# A nanobody against a DUF5067 domain from Eggerthia catenaformis

This site posed a problem of mixed chemistry: a binder had to cover aromatic and aliphatic side chains, pair with exposed backbone, and accommodate charges of both signs. The target was a DUF5067 domain-containing protein from Eggerthia catenaformis, and the binder was a nanobody. Nothing here was made or assayed, so all structures and binding effects are computed predictions.

Target sequence: MKKILLILAILLTVGCSSKDNVKSEETYSLKEYHQIINKIQSGSVTPHKPYFQARLFYSSMNNSYRYDLIIDKPKGTYKNIKCLSYSSYKKDSYHPSLGLFDTKQYSLKSNYIDKGKSYYKGISLSGLVTKKSPLKCYFEYTDDTNQRKHFIFEVNYET

Starting nanobody: QVQLVESGGGLVQPGGSLRLSCAASGFTISTYVMGWYRQAPGKQRELVARFFRRIFIFYADSVKGRFTISGDNAKNTVYLQMNSLKPEDTAVYYCNAFRSRPLDDGGPHEYWGQGTQVTVSS

Here is the predicted structure of the unmutated complex.
């Protein structure tokens, strides 16, 4: 709420400076981040469709865990990805994300790698938590018909 | 070639203050989660403070109200202002950076500095 008001104030004062543009982009990314969190918290988990491999690994730390969520081996085309991994037990002040606060684009495509066009082998999301648990992941992309889509899935950790 | 270089450590009396600096090169701090960890002799390394994009800030309970993490994007430097220092704050302080990333981007997704010693004794 307060940060949405800051966005409006910044936009109203747009003087076409790079500093103002950076603030506006950052505030928009934060609005988008909170919208994604709200969608996850609403409990709207899409029935699983195996569009890619997703594996969740935990590593022990002093009274906490580092997790790494690996998304790779795509079975289709997923362009300009925005994703976020959510845990109720996060120790960081934020939920890890990719494509939200970045200037880079991230894409995955079956049997295709071209880093120059931002098509990677896979992506990873990493965070700190106080307990091992399954994670929810929001995944948004542009498909091969140029339509923007998203889903939320749950991933169990590897043992 | 990524580097994190800590400075500003030293010897200080209880109740004193120090400001640690972590100068980063080879990446932009605003795209990473930046943090400070510390390790006292005979103890495991523990998280002290972390922030991302100067918006998401975390402090360990033992330092809340006494320590402040901040960043200067223009200097690509992260700071830890340490006030009201206690003998139990004595440790090597390490700067850390990590982020979510592509698997085939090359370099490690986490970087550590070499550390700077903070000693709080009368």

Residues are numbered sequentially along each chain, without an antibody numbering scheme. Each design was made from the current lead and compared with it.

## The CDR3 loop

Mutating aspartate 104 to glutamine reduced predicted affinity. The binder's Asp104 had nestled among target Lys115, Tyr120 and Lys121. Glutamine still touched Lys115 and bonded to the Lys121 backbone, but lost Tyr120 and the backbone hydrogen bond to Lys115. A short acidic side chain probably suited this lysine-flanked spot better, and the starting nanobody remained the lead.

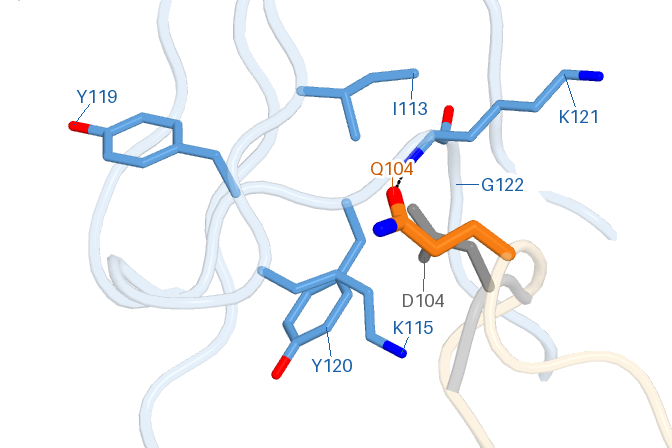
Aspartate 104 to glutamine near target Lys115, Tyr120 and Lys121, with the old side chain gray, the new one orange and target residues blue. Throughout, dashed lines are the polar contacts of just the one model drawn; the text goes by what most predictions agree on, which may be fewer bonds.

The binder bearing both leucine 103 to isoleucine and histidine 109 to serine was predicted to hold the target better, and became the current lead. Ile103 kept leucine's contacts with target Ile70, Gly122 and Ile123, including the backbone pairing with Gly122, and added Lys121 and Ser124. Ser109 hydrogen-bonded to target Arg66 as histidine had, without pressing against it. This design alone could not apportion the credit.

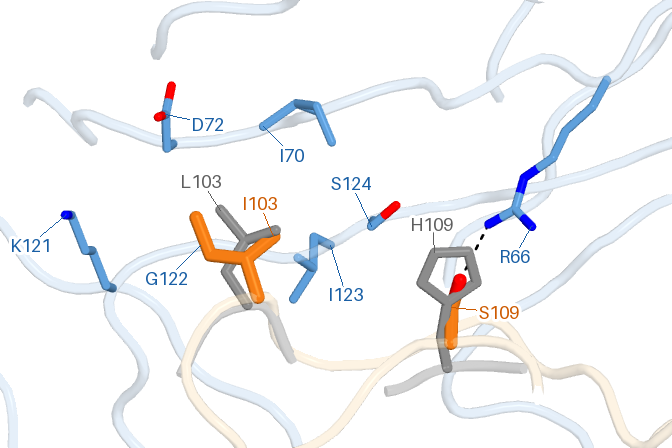
Leucine 103 to isoleucine and histidine 109 to serine, with target Arg66, Ile70 and Lys121 through Ser124.

## The CDR2 loop

Applied to the current lead, phenylalanine 56 to valine strongly disfavored binding in the model. The ring had lain among target Leu30, Tyr33, Ser93, Tyr94 and Phe101, whereas valine made no lasting contact. The binder's Ile55 and Ile57 picked up contacts nearby, but its Val33 left Tyr94. Valine was apparently too small for this largely hydrophobic cluster, and Phe56 stayed.

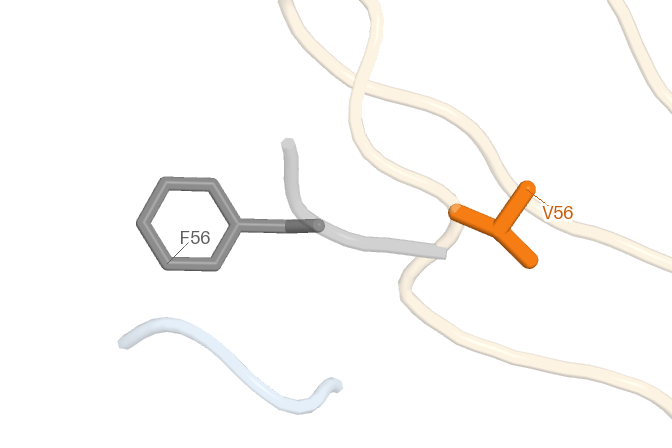
Phenylalanine 56 to valine, with the old binder superimposed on the new pose and no target residues drawn.

With arginine 50 to histidine, predicted binding moved upward, and the mutation was carried forward. Arginine's salt bridge to target Asp92 gave way to a histidine contact with Leu128. The binder's Phe98 also reached Leu128 and its framework Tyr37 met Met61, though its Ile57 lost a backbone bond to Ser93. The more compact residue may have let neighboring surfaces close together, outweighing the ion pair.

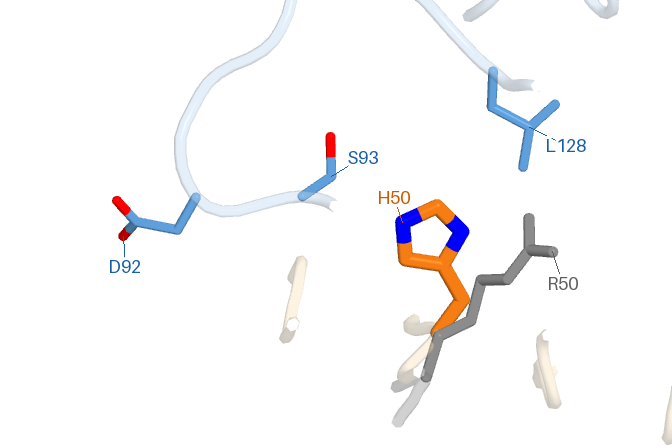
Arginine 50 to histidine beside target Asp92, Ser93 and Leu128.

## CDR3 along the target strand

Returning isoleucine 103 to leucine left computed binding about where it was. Leucine gave up target Lys121 and Ser124 but kept Ile70, Ile123 and the Gly122 pairing, while the binder's Arg101 gained a backbone bond to Ser124. Either isomer seemed adequate, hinting that Ser109 had supplied the paired mutations' gain. The lead kept Ile103.

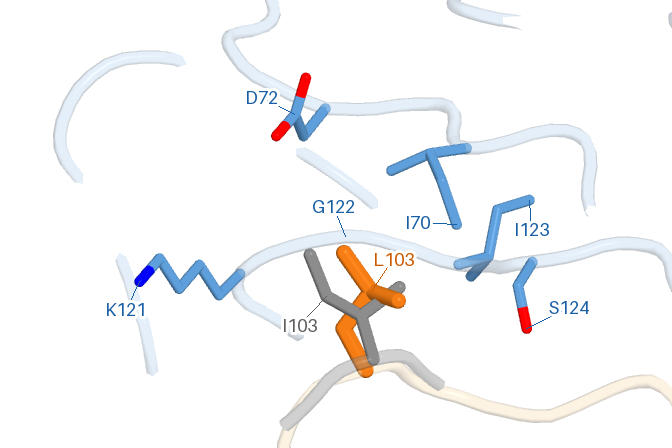
Isoleucine 103 to leucine near target Ile70 and Lys121 through Ser124.

The proline 102 to isoleucine variant was modelled as a weaker binder and was set aside. Isoleucine touched target Tyr106 and Tyr120, as proline had, and added Lys104. However, the binder's Phe98 lost Leu128 and its Ile103 lost Lys121, despite new CDR2 contacts with Ser93. Proline's ring may have held the loop in a useful shape.

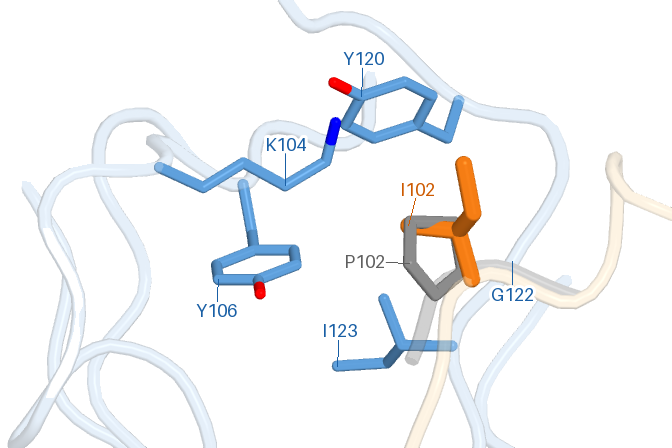
Proline 102 to isoleucine among target Lys104, Tyr106 and Tyr120.

Mutating phenylalanine 98 to leucine enhanced predicted affinity and gave a new lead. Leucine retained target Arg66 and Ser126 but no longer reached Gly127 or Leu128, and the binder's Asp105 settled against Tyr120. The smaller footprint did not itself explain the gain, though a slimmer hydrophobic side chain may have let the loop seat more easily.

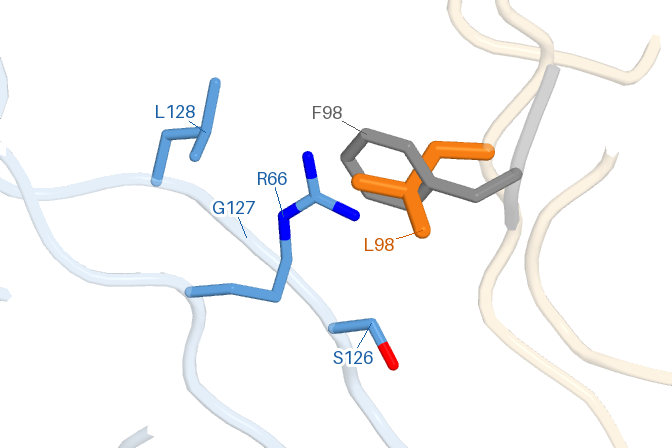
Phenylalanine 98 to leucine beside target Arg66 and Ser126 through Leu128.

The binder bearing leucine 98 to glutamate was predicted to hold far less well, so leucine stayed. Glutamate formed a salt bridge with target Arg66 but abandoned Ser126. The binder's Ser100 traded its hydrogen bond to the Ser126 backbone for one to Ser97, and its Phe58 and Asp105 lost contacts. The ion pair apparently could not repay the loss of nonpolar packing and the rearrangement around it.

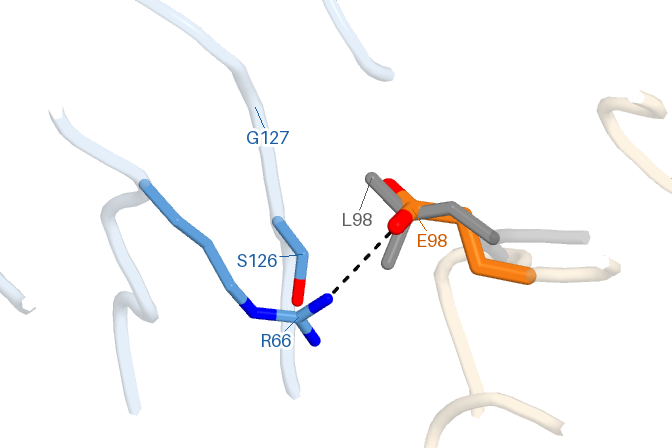
Leucine 98 to glutamate near target Arg66, Ser126 and Gly127.

Applied to the current lead, aspartate 104 to glutamate disfavored predicted binding and was dropped. Glutamate merely rested on target Lys121, losing Lys115, Tyr120 and aspartate's hydrogen bonds, and the binder's Ile103 slipped off Ser124. Since glutamine had also fared worse, the extra methylene common to both looked a likelier cause than charge alone.

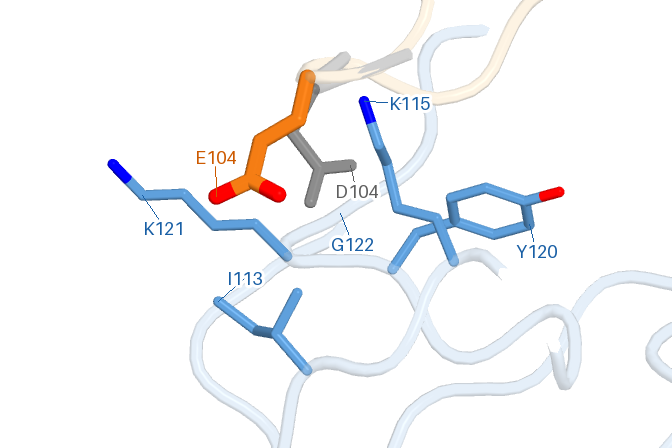
Aspartate 104 to glutamate with target Lys115, Tyr120 and Lys121.

## The aromatic patch around target Tyr94

With valine 33 to tyrosine, in the binder's CDR1, computed binding moved downward and the lead was unchanged. Like valine, tyrosine lay against target Tyr94, and it added hydrogen bonds to that residue's backbone and to Lys90. Elsewhere the binder's His50 regained Leu128, while its framework Gln44 lost Asn62. The contacts offered no clear explanation, although the larger ring may have shifted the nanobody slightly.

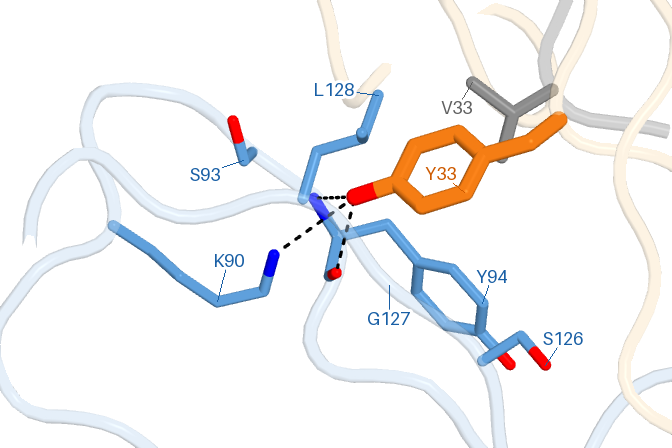
Binder valine 33 to tyrosine near target Lys90, Ser93 and Tyr94.

Changing phenylalanine 52 to isoleucine greatly weakened modelled binding, and the mutation was not kept. The binder's ring had bridged target Tyr94 and Phe101, but isoleucine reached only Tyr94. Spanning these aromatic residues seemed to need a long, flat side chain.

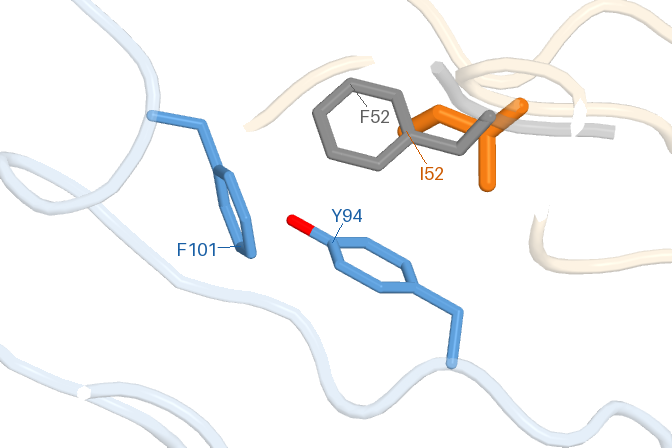
Phenylalanine 52 to isoleucine beside target Tyr94 and Phe101.

The phenylalanine 56 to leucine variant appeared a weaker binder in the model and was discarded. Leucine touched target Asp92 and Tyr94 but let go of Leu30, Tyr33, Ser93 and Phe101. Its penalty was milder than valine's had been against an earlier lead, consistent with a cluster that rewarded reach and aromatic surface.

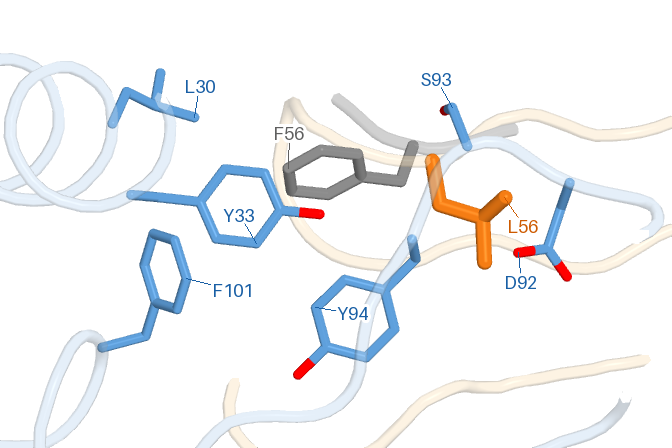
Phenylalanine 56 to leucine among target Leu30, Tyr33, Asp92, Tyr94 and Phe101.

Combining phenylalanine 52 to isoleucine with aspartate 105 to tryptophan sharply reduced predicted affinity, and neither was retained. Ile52 again missed target Phe101. Trp105 only grazed target Lys104, where aspartate had leaned on Tyr120, and the binder's Phe58 lost Asp92. Ile52 had been very costly alone, so tryptophan's own effect was unclear, beyond its failure to rescue the design.

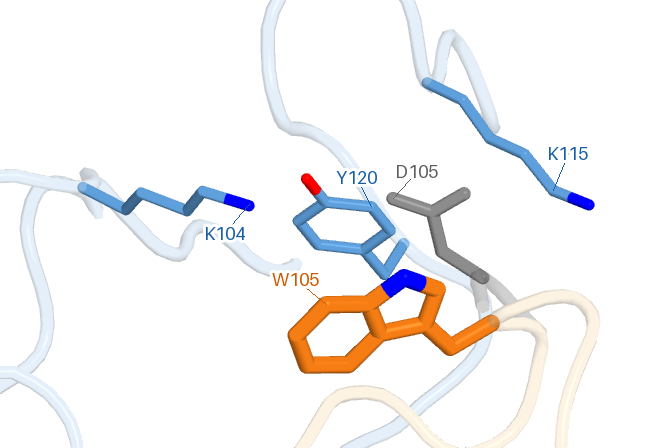
Aspartate 105 to tryptophan near target Lys104, Lys115 and Tyr120.

## The strand edge and its hydrophobic neighbors

The binder bearing arginine 101 to leucine was predicted to bind much worse, and arginine stayed. The binder's Arg101 had paired backbone to backbone with target Ser124, a bond that leucine could in principle also make. The variant could not be placed reliably on the target, however, so the cause remained uncertain.

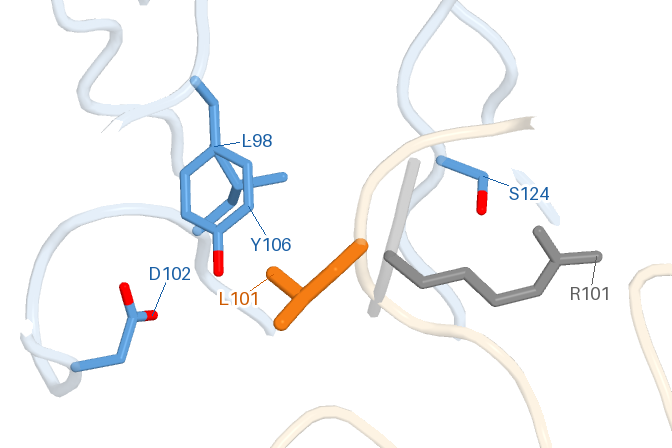
Arginine 101 to leucine near target Leu98, Asp102, Tyr106 and Ser124.

Applied to the current lead, leucine 98 to valine heavily disfavored computed binding and was not adopted. Valine kept target Arg66 but fell short of Ser126. The binder's Asp105 left Tyr120, and new hydrogen bonds from its Asp104 and Ser109 did not compensate. Phenylalanine and leucine had both reached Ser126, while valine and glutamate had not, suggesting that this contact mattered.

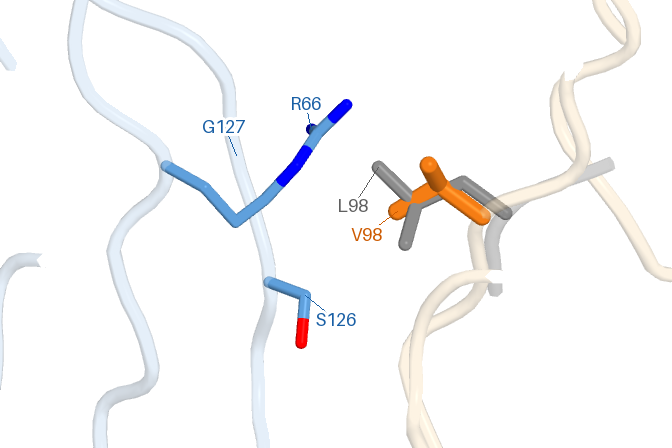
Leucine 98 to valine beside target Arg66, Ser126 and Gly127.

With serine 100 to threonine, predicted binding fell steeply, and serine was retained. Threonine kept target Leu125 and added target Leu98, but lost the hydrogen bond to the Ser126 backbone. The binder's Asp105 also left Tyr120, although its Arg54 gained a salt bridge to Glu26. The added methyl group probably kept the hydroxyl from pointing at the strand.

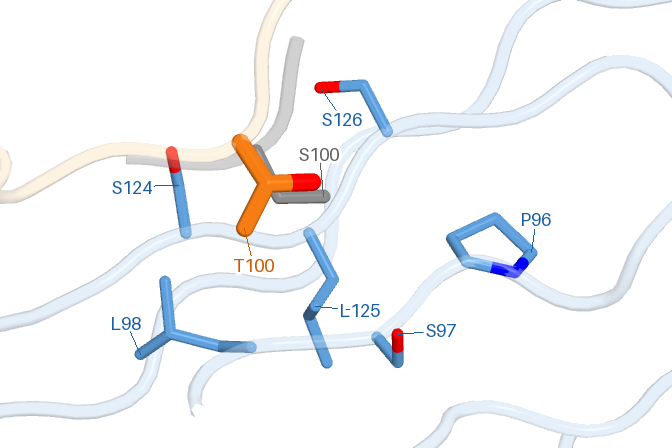
Serine 100 to threonine among target Leu98, Ser124, Leu125 and Ser126.

Changing phenylalanine 52 to leucine weakened modelled binding, though less than isoleucine had, and the lead stood. Leucine likewise held target Tyr94 without reaching Phe101, and the binder's Asp105 lost Tyr120. Neither aliphatic residue seemed able to replace the ring, and the contacts did not explain the gap between them.

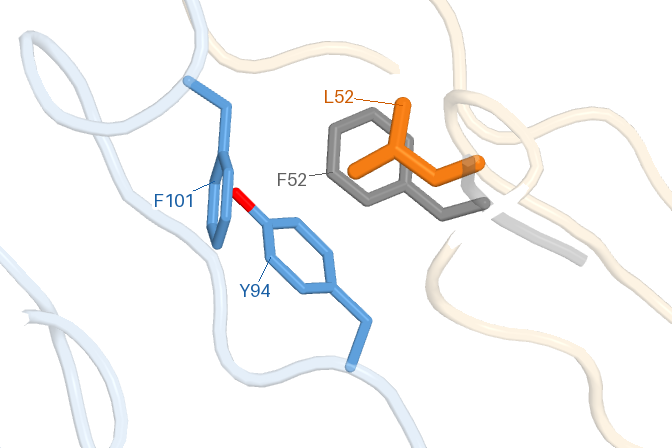
Phenylalanine 52 to leucine with target Tyr94 and Phe101.

The isoleucine 103 to leucine variant, now built on the lead containing Leu98, was seemingly no different as a binder in the model. Leucine again shed target Lys121 and Ser124 while preserving Ile70, Ile123 and the Gly122 pairing, which were probably the contacts that counted. Isoleucine remained.

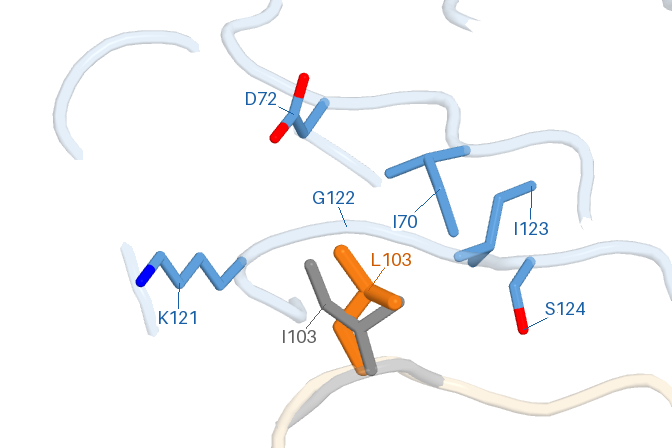
Isoleucine 103 to leucine beside target Ile70, Gly122 and Ile123.

## What the target wanted from a binder

The best design combined arginine 50 to histidine, phenylalanine 98 to leucine, leucine 103 to isoleucine and histidine 109 to serine. It was predicted to bind far better than the starting nanobody, with a confidently modelled interface.

Final nanobody: QVQLVESGGGLVQPGGSLRLSCAASGFTISTYVMGWYRQAPGKQRELVAHFFRRIFIFYADSVKGRFTISGDNAKNTVYLQMNSLKPEDTAVYYCNALRSRPIDDGGPSEYWGQGTQVTVSS

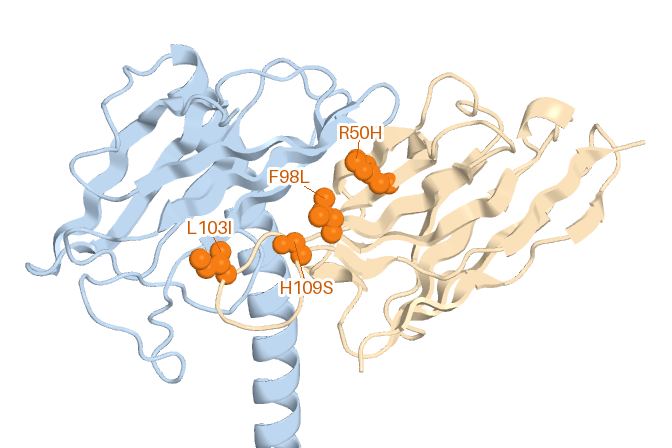
The whole final complex, with the target pale blue, the binder pale orange and side chains that differ from the start as orange spheres.

In CDR2, the predictions favored phenylalanine at binder position 52, bridging target Tyr94 and Phe101, and at 56, reaching across to target Leu30 and Tyr33. Histidine was preferred to arginine at 50, and in the final model it hydrogen-bonded to target Asp92. In CDR1, valine suited position 33 better than tyrosine.

In CDR3, they favored a close fit to the target stretch from Tyr120 to Ser126. That meant leucine at binder position 98, serine at 100 for its hydrogen bond, proline at 102, isoleucine or leucine at 103, and the short aspartate at 104. Arg101 was worth keeping for unclear reasons, and the case for Ser109 was indirect. The binder's Glu110, never varied, kept its salt bridge to target Arg66.

The predictions argued against aliphatic replacements for the rings at binder positions 52 and 56, a short or acidic residue at 98, branching at 100, and extra length at 104. Added salt bridges and hydrogen bonds did not ensure a predicted gain, and side chains that fitted the available space generally fared best.